Designing a nanobody against a Chloroflexota DUF488 protein

The target is a DUF488 domain-containing protein from Chloroflexota, possibly one domain of a longer chain. The site combines a helical stretch rich in arginine and alanine with loops bearing aromatic, polar and charged side chains.

Target sequence: MALDRKRRRIVTRPAEEIDFYTVGYQGRDIVSFVASLTQARVETLLDIRFTPVSMYKPAFSRKNLETALSAAGIDYLHMPDLGVPSEVRKQAAQSGRRSDIWAWYDEYVVSRFAEGNLDWFFNSANHPIAMMCVERDPRDCHRHLLADALSRHGLISRDI

Starting nanobody: QVQLQESGGGLVQAGGSLRLSCAASAAIFSNYHMGWYRQAPGKERAAAAAAGLDGDTYAADSVKGRFTISRDNAKNTVYLQMNSLKPEDTAVYYCAAAVFRGEEYDYWGQGTQVTVSS

Modelled complex:
């Protein structure tokens, strides 16, 4: 089903509706992770890691993750442009300020969600989507910044 | 210049114990998730144990119940207590730090050799 959702529909709606999800895989094995997506009826997992490799939990590296999602009928899409490049992470380490990553992300990634970029977002995948990075608490990874940016355009999200 | 420094490796008999230490700069220790990774000969580097800033810990199935990771905030140091060591635990053990666990790690120590004799 193609998503035919007007961006202004949320402004006019009396009742709350979830437009997309965010999710982290910390604290989950692959079975419980996929179950959470299925329960939320997620159609596409959007992987927003810059490098989709997990030395921490190999089941969540792209190849293995894509296989598990396919078995559950969930599409997989990797979008490294929504991730945090290694150079940005290393510069924040040198400064000792993790908040430099958030400032960079706002300036160089979130800014691309100006008008026009939302059409791409809604048309590139079967909905609802879940945007995935690693951390259990969305505030510990960059997914919270994307969720905040989309909420300023009237979209409603839930971290699962 | 050196931001992570491992120590405590060596030769130990099967069934024995070792404690690895990783001293970190204050900036890394306070801001980054840290972990211990190991690379056996001819194998890829893999997680042994990790300790997050949030207090969450992870241990690989092959070491659960035998290895314990801890953080000492007063000394900016992460420890790996390794008990009931087996010959298959023989590897170079690396301390590592990252902003996001499960992606590319930003800092690695030089490694310390652990050799478990049968």
């Amino acid at each position: 089903m193609a998503l035919d959702r007007k961006r202004r529909r949320i402004v006019t709606r009396p009742a709350e509706e979830i437009d997309f999800y965010t999710v982290g895989y910390q604290g989950r094995d692959i079975v419980s992770f996929v179950a959470s997506l299925t329960q939320a009826r997620v159609e596409t997992l959007l992987d927003i890691r810059f490098t989709p490799v997990s030395m921490y939990k190999p089941a969540f590296s792209r190849k293995n993750l894509e296989t598990a999602l396919s078995a559950a009928g969930i599409d997989y899409l990797h979008m490294p442009d929504l991730g945090v490049p290694s150079e940005v992470r290393k510069q924040a380490a040198q400064s000792g300020r993790r908040s430099d990553i958030w400032a960079w992300y706002d300036e160089y990634v979130v800014s691309r969600f100006a008008e026009g970029n939302l059409d791409w977002f809604f048309n590139s995948a079967n909905h609802p989507i879940a945007m995935m990075c690693v951390e259990r608490d969305p505030r510990d990874c960059h997914r919270h910044l994307l969720a905040d940016a989309l909420s300023r355009h009237g979209l409603i999200s839930r971290d699962i | 210049q050196v931001q992570l420094q491992e120590s405590g490796g060596g030769l130990v008999q099967a069934g024995g114990s070792l404690r690895l230490s990783c001293a970190a700069s204050a900036a890394i220790f306070s801001n980054y998730h840290m972990g211990w990774y190991r690379q056996a000969p001819g194998k890829e580097r893999a997680a042994a144990a990790a300790a997050g800033l949030d207090g969450d810990t992870y241990a690989a199935d092959s070491v659960k119940g035998r290895f314990t990771i801890s953080r000492d905030n007063a000394k900016n140091t992460v420890y790996l207590q390794m008990n009931s060591l087996k010959p298959e635990d023989t590897a170079v053990y690396y301390c590592a730090a990252a902003v996001f666990r499960g992606e590319e790690y930003d800092y690695w120590g030089q490694g310390t050799q652990v050799t478990v004799s049968s």

Both chains are numbered sequentially, without an antibody numbering scheme. All structures and binding effects here are computed and would need experiments to confirm them. Mutations always refer to the binder, and each candidate is made from and compared with the baseline, the best design so far.

What happens with D54->N, Y58->W and E104->N? The candidate is strongly disfavored by the calculation, and its pose is uncertain. Neutralizing binder D54 could ease repulsion from target E135 and D140, but neutralizing E104 gives up a salt bridge to target R89. Tryptophan also adds bulk where binder Y58 rests on target Y56 and K57. The three effects cannot be separated.

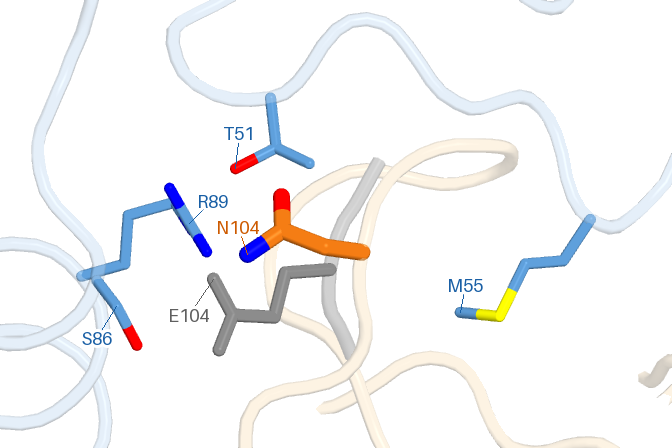
E104->N near target T51, S86 and R89, with the old side chain gray, the new one orange and target residues blue. In every panel, a dashed line is a polar contact in that particular model; the discussion ignores those that don't recur across predictions.

How do Y32->E, Y58->S and F100->D fare? They are predicted to destabilize the complex, leaving no reliable pose. All three remove aromatic rings that lie against the target. Binder F100 sits among target V84, R89, W102 and C141, a largely nonpolar pocket where burying an aspartate is probably costly.

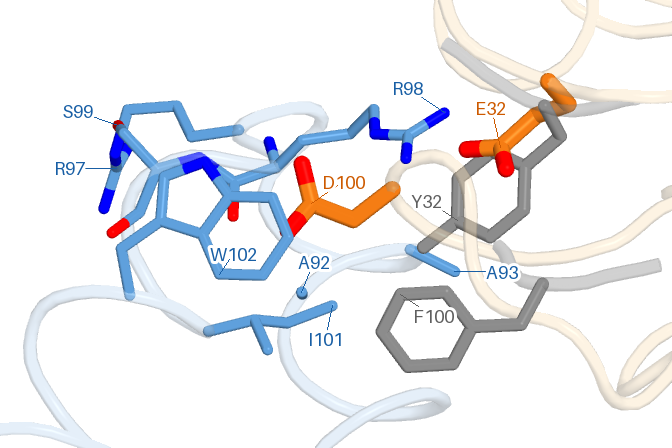
F100->D and Y32->E laid onto the baseline pose, with target A92, A93, I101 and W102.

What about D56->N, V99->A and F100->L? The modelled interaction gets much weaker, with no dependable placement. Binder D56 loses the charge that pairs with target R136. V99, which touches target R89 and I101, shrinks along with F100, so the CDR3 loop may no longer fill its space.

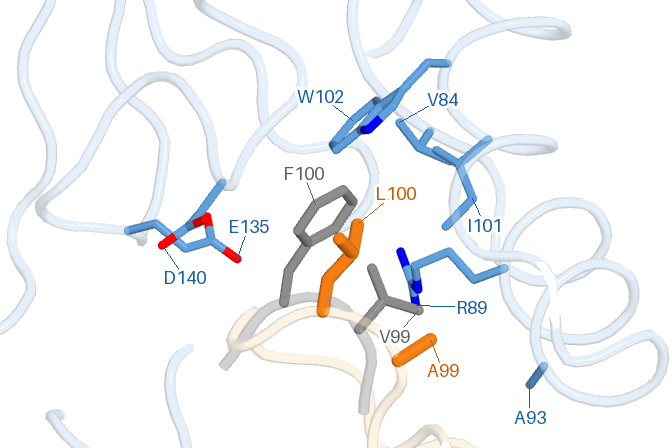
F100->L and V99->A near target V84, R89, I101 and W102.

Where do A27->D, N31->G, L53->I and D56->E lead? The calculation disfavors them and settles on no clear pose. Binder A27 and L53 only graze the target. Likelier costs are the loss of N31's side-chain hydrogen bond to the target G96 backbone, and a longer acid disturbing the contacts with target Q26 and R136.

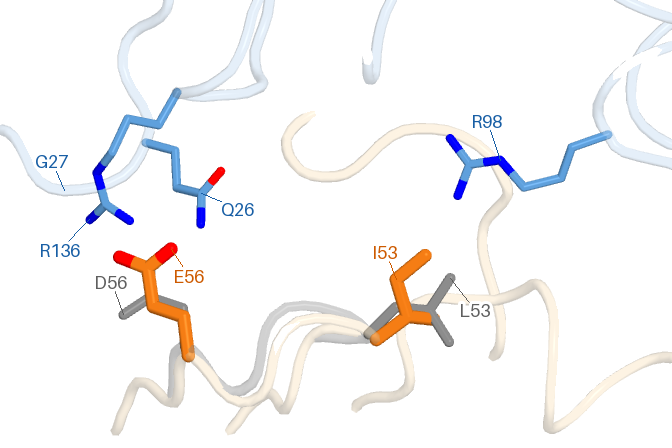
D56->E and L53->I laid onto the baseline pose, with target Q26, R98 and R136.

What comes of N31->D, Y32->F, V99->F and R101->L? This set is predicted to stabilize the complex and becomes the baseline. Binder D31 trades its hydrogen bonds for a salt bridge to target R98. F32 loses the tyrosine's hydrogen bonds but stays on target A93, while F99 spreads across target R89, A92 and A93. Binder L101 gives up the salt bridge to target E135 and reaches target V84, I101, W102 and C141. Broader nonpolar packing may outweigh the lost polar contacts.

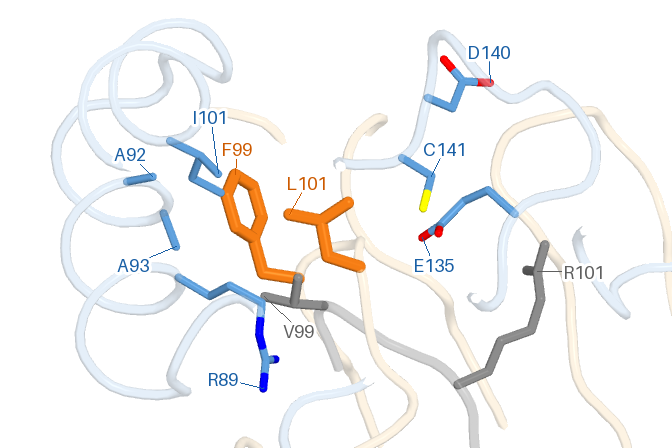
R101->L and V99->F near target R89, A92, A93 and E135, with the old binder laid onto the new pose.

And D31->N, L101->R and G102->D? The modelled interaction gets much stronger, and this candidate becomes the baseline. Binder N31 regains its bond to the target G96 backbone, and R101 lies against target Q26 and E135. Where glycine hardly reached the target, binder D102 hydrogen-bonds to target Y25 and S54 and the backbone of M55 and Y56. A short carboxylate is well suited to accepting bonds from hydroxyls and backbone amides. It probably drives the gain, since the other mutations restore starting residues, though it is never tested alone.

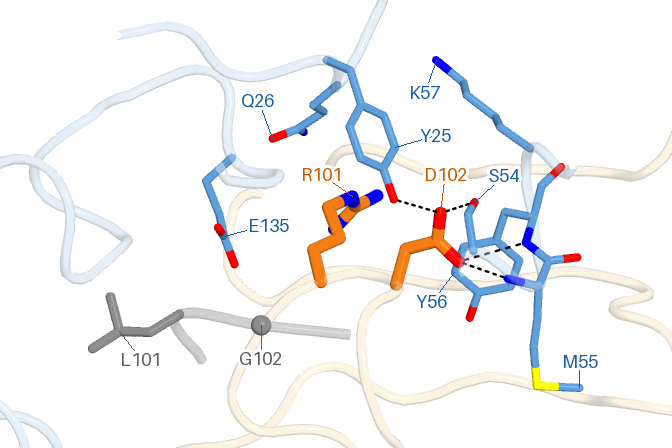
L101->R and G102->D near target Y25, Q26, S54, Y56 and E135, with the old binder laid onto the new pose.

How does the complex respond to F32->M, Y58->K, D102->A and D106->Q? A large destabilization is predicted, and the pose becomes unreliable. Alanine cannot make binder D102's side-chain hydrogen bonds, and glutamine cannot replace D106's salt bridge to target R89. The rings against target A93 and Y56 disappear too.

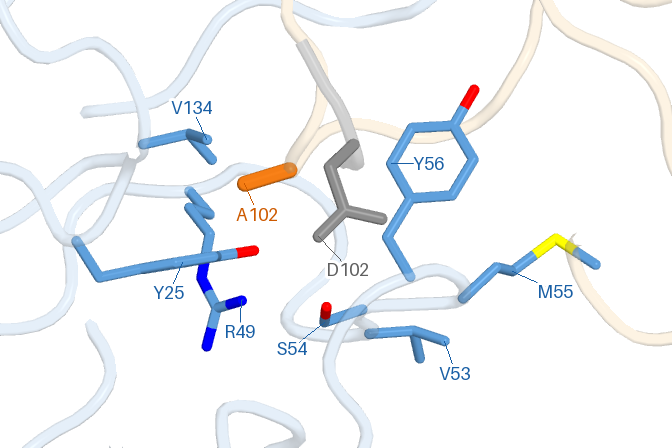
D102->A laid onto the baseline pose, with target Y25, S54, M55 and Y56.

What follows from F32->A, F99->N and D106->R? The calculation strongly disfavors the candidate and cannot place it with confidence. Two rings leave the target's helical face, including binder F99, now nestled among target R89, A92, R98, I101 and W102. Arginine at binder position 106 would probably repel target R89 and K90.

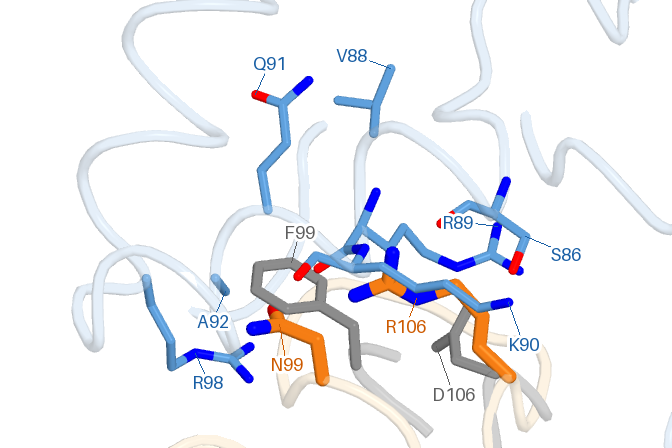
F99->N and D106->R laid onto the baseline pose, with target S86, R89, K90, A92 and R98.

What do N31->H, F32->W and Y58->H do? They make the modelled interaction much weaker. Binder H31 keeps the asparagine's contacts, and H58 still touches target Y56 but loses a backbone hydrogen bond there. Both W32 and F99 lose contact with target A92, hinting that the larger ring disturbs the fit. These modest shifts only partly explain the drop.

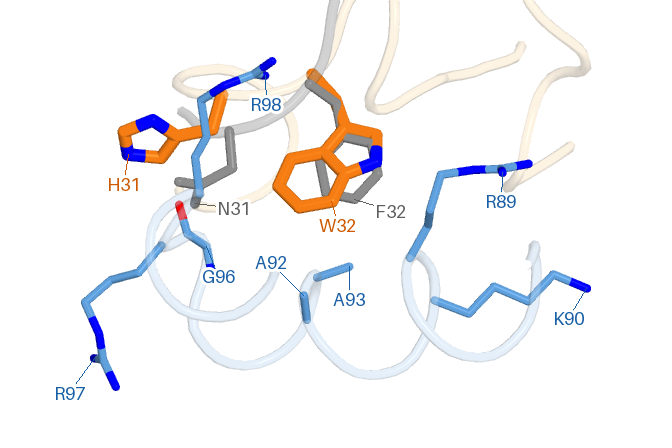
N31->H and F32->W near target A92, A93, G96 and R98.

What is the effect of S30->R, G52->F and Y105->N? The calculation favors this candidate, making it the baseline. Binder F52 adds a ring against target Y56, where glycine made no steady contact. Meanwhile N105 gives up the tyrosine's packing and hydrogen bond there, and merely brushes target M55. Binder position 30 has no lasting contact before or after. Covering Y56 from CDR2 may be the better arrangement, but no single mutation can take the credit.

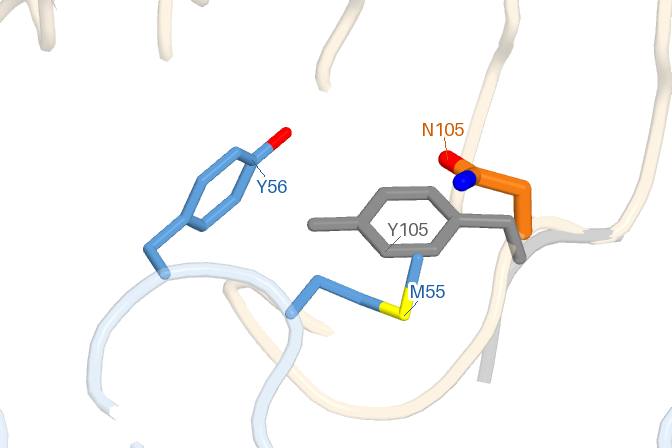
Y105->N beside target M55 and Y56.

How about F52->M, L53->T, Y58->W and D102->G? These are predicted to destabilize the complex sharply. Binder M52 and W58 still touch target Y56, but T53 leaves target R98. G102 makes only a backbone bond to target M55, and neighboring binder E103 loses its bonds to the target F50 and T51 backbone. This suggests that D102 also steadies the loop around it.

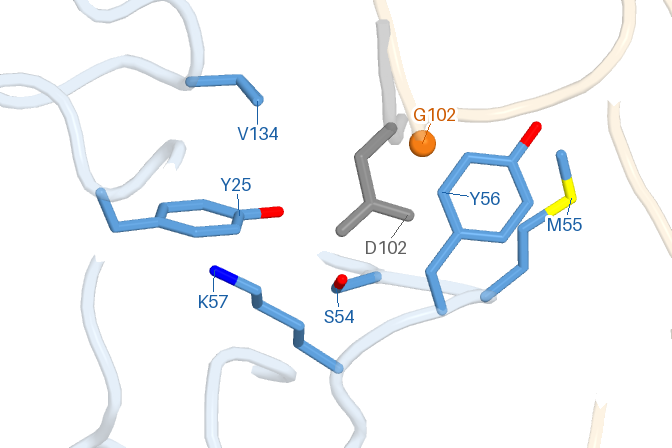
D102->G near target Y25, S54, M55 and Y56.

What results from F99->W, E103->K and E104->I? The candidate is heavily disfavored by the calculation, with no trustworthy pose. Binder E103 and E104 both pair with target R89 and hydrogen-bond to T51. Reversing one charge and removing the other likely undoes that arrangement, while tryptophan may crowd the space F99 fills.

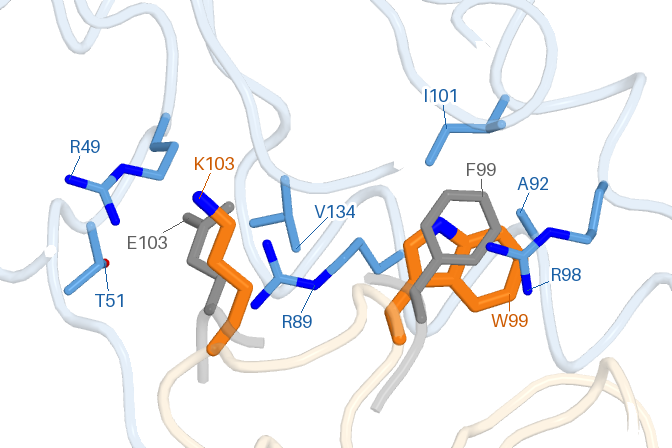
F99->W and E103->K near target T51, R89, A92 and R98.

Where do Y58->Q, R101->N and Y107->T leave the design? Its modelled interaction gets far weaker. Binder Q58 still meets target Y56. N101 keeps the backbone bond to target E135, but its shorter side chain packs against V134 instead of Q26 and E135. Binder T107 no longer reaches target K90 and A93. New framework contacts with target M55 and Y56 apparently do not compensate.

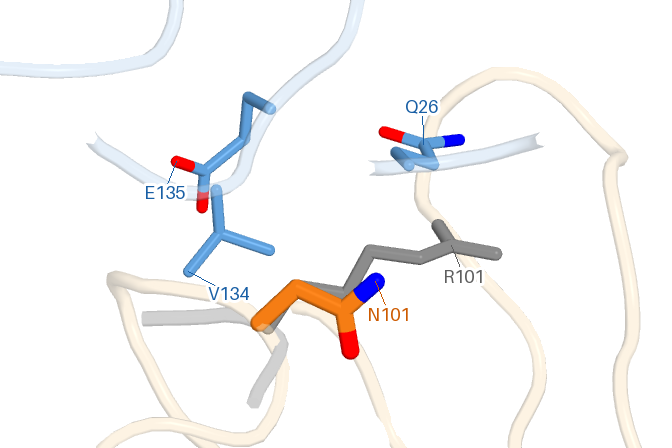
R101->N near target Q26, V134 and E135.

What changes with F32->L, Y58->F, F100->Y and N105->H? The prediction is a much less stable complex. Binder Y100 gains a hydrogen bond to target H142, H105 gains one to Y56, and F58 keeps its packing. However, Y100 leaves target W102, L32 leaves target A92, and binder N31 loses its bonds to target G96 and R98. New hydrogen bonds may be worth little if the existing fit shifts.

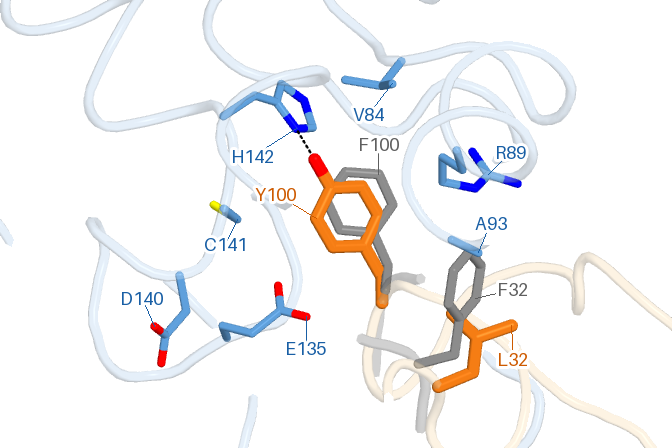
F100->Y and F32->L near target V84, R89, A93 and H142.

How do L53->E, R101->L, D102->I and E103->F perform? The calculation strongly disfavors them, and the pose is unresolved. Binder E53 would place a charge where leucine lies along target R98. Leucine at 101 appeared in a favored candidate, so suspicion falls more on binder positions 102 and 103, where nonpolar side chains cannot reproduce the acids' hydrogen bonds.

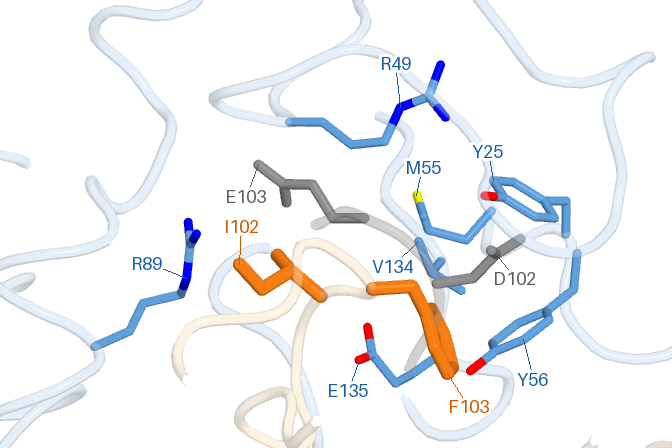
D102->I and E103->F laid onto the baseline pose, with target Y25, M55, Y56 and R89.

What happens with N31->D, F99->P, D102->E and E103->W? A steep loss of stability is predicted, without a reliable pose. Binder D31 was tolerated earlier. Proline removes F99's ring and the backbone amide available to bond with target R98, and W103 cannot form a salt bridge with target R89. E102 keeps the charge but may be too long for its site.

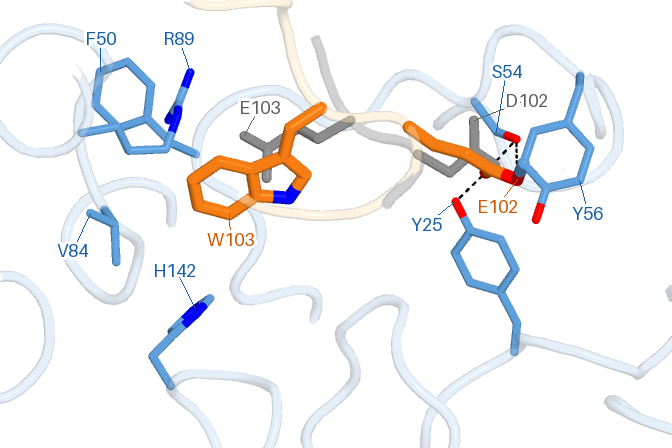
D102->E and E103->W near target Y25, F50, S54 and R89.

The best design overall carries S30->R, Y32->F, G52->F, V99->F, G102->D and Y105->N. It is strongly favored over the start by the calculation, and its predicted interface is confident.

Final nanobody: QVQLQESGGGLVQAGGSLRLSCAASAAIFRNFHMGWYRQAPGKERAAAAAAFLDGDTYAADSVKGRFTISRDNAKNTVYLQMNSLKPEDTAVYYCAAAFFRDEENDYWGQGTQVTVSS

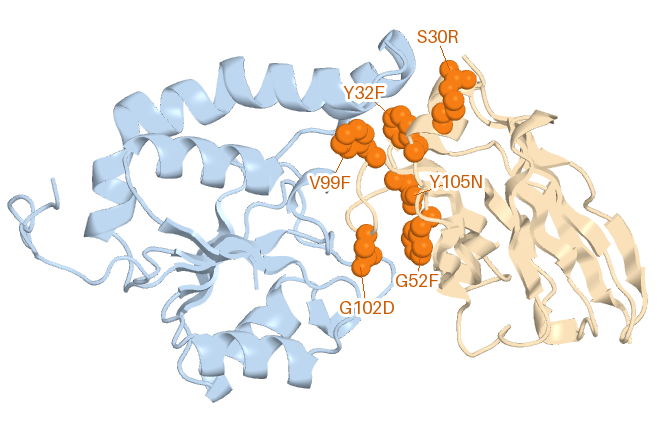
The whole final complex, with the target pale blue, the binder pale orange and side chains that differ from the start as orange spheres.

What does this target want from a binder? Because mutations came in groups, the preferences are inferences. The predictions favor a CDR3 with phenylalanines at 99 and 100 packed around target R89 and W102, a long side chain such as arginine at 101 beside target E135, and aspartate at 102 bonding to target Y25 and the S54 to Y56 loop. They also favor acids at binder 103, 104 and 106 around target R89.

Around that core, the favored binder uses N31 against target G96 and R98, F32 and Y107 on the helix near target A93, and F52 and Y58 against target Y56. The predictions argue against positive charge near target R89, stripping or enlarging the well-fitted rings, and trading the CDR3 acids for nonpolar side chains.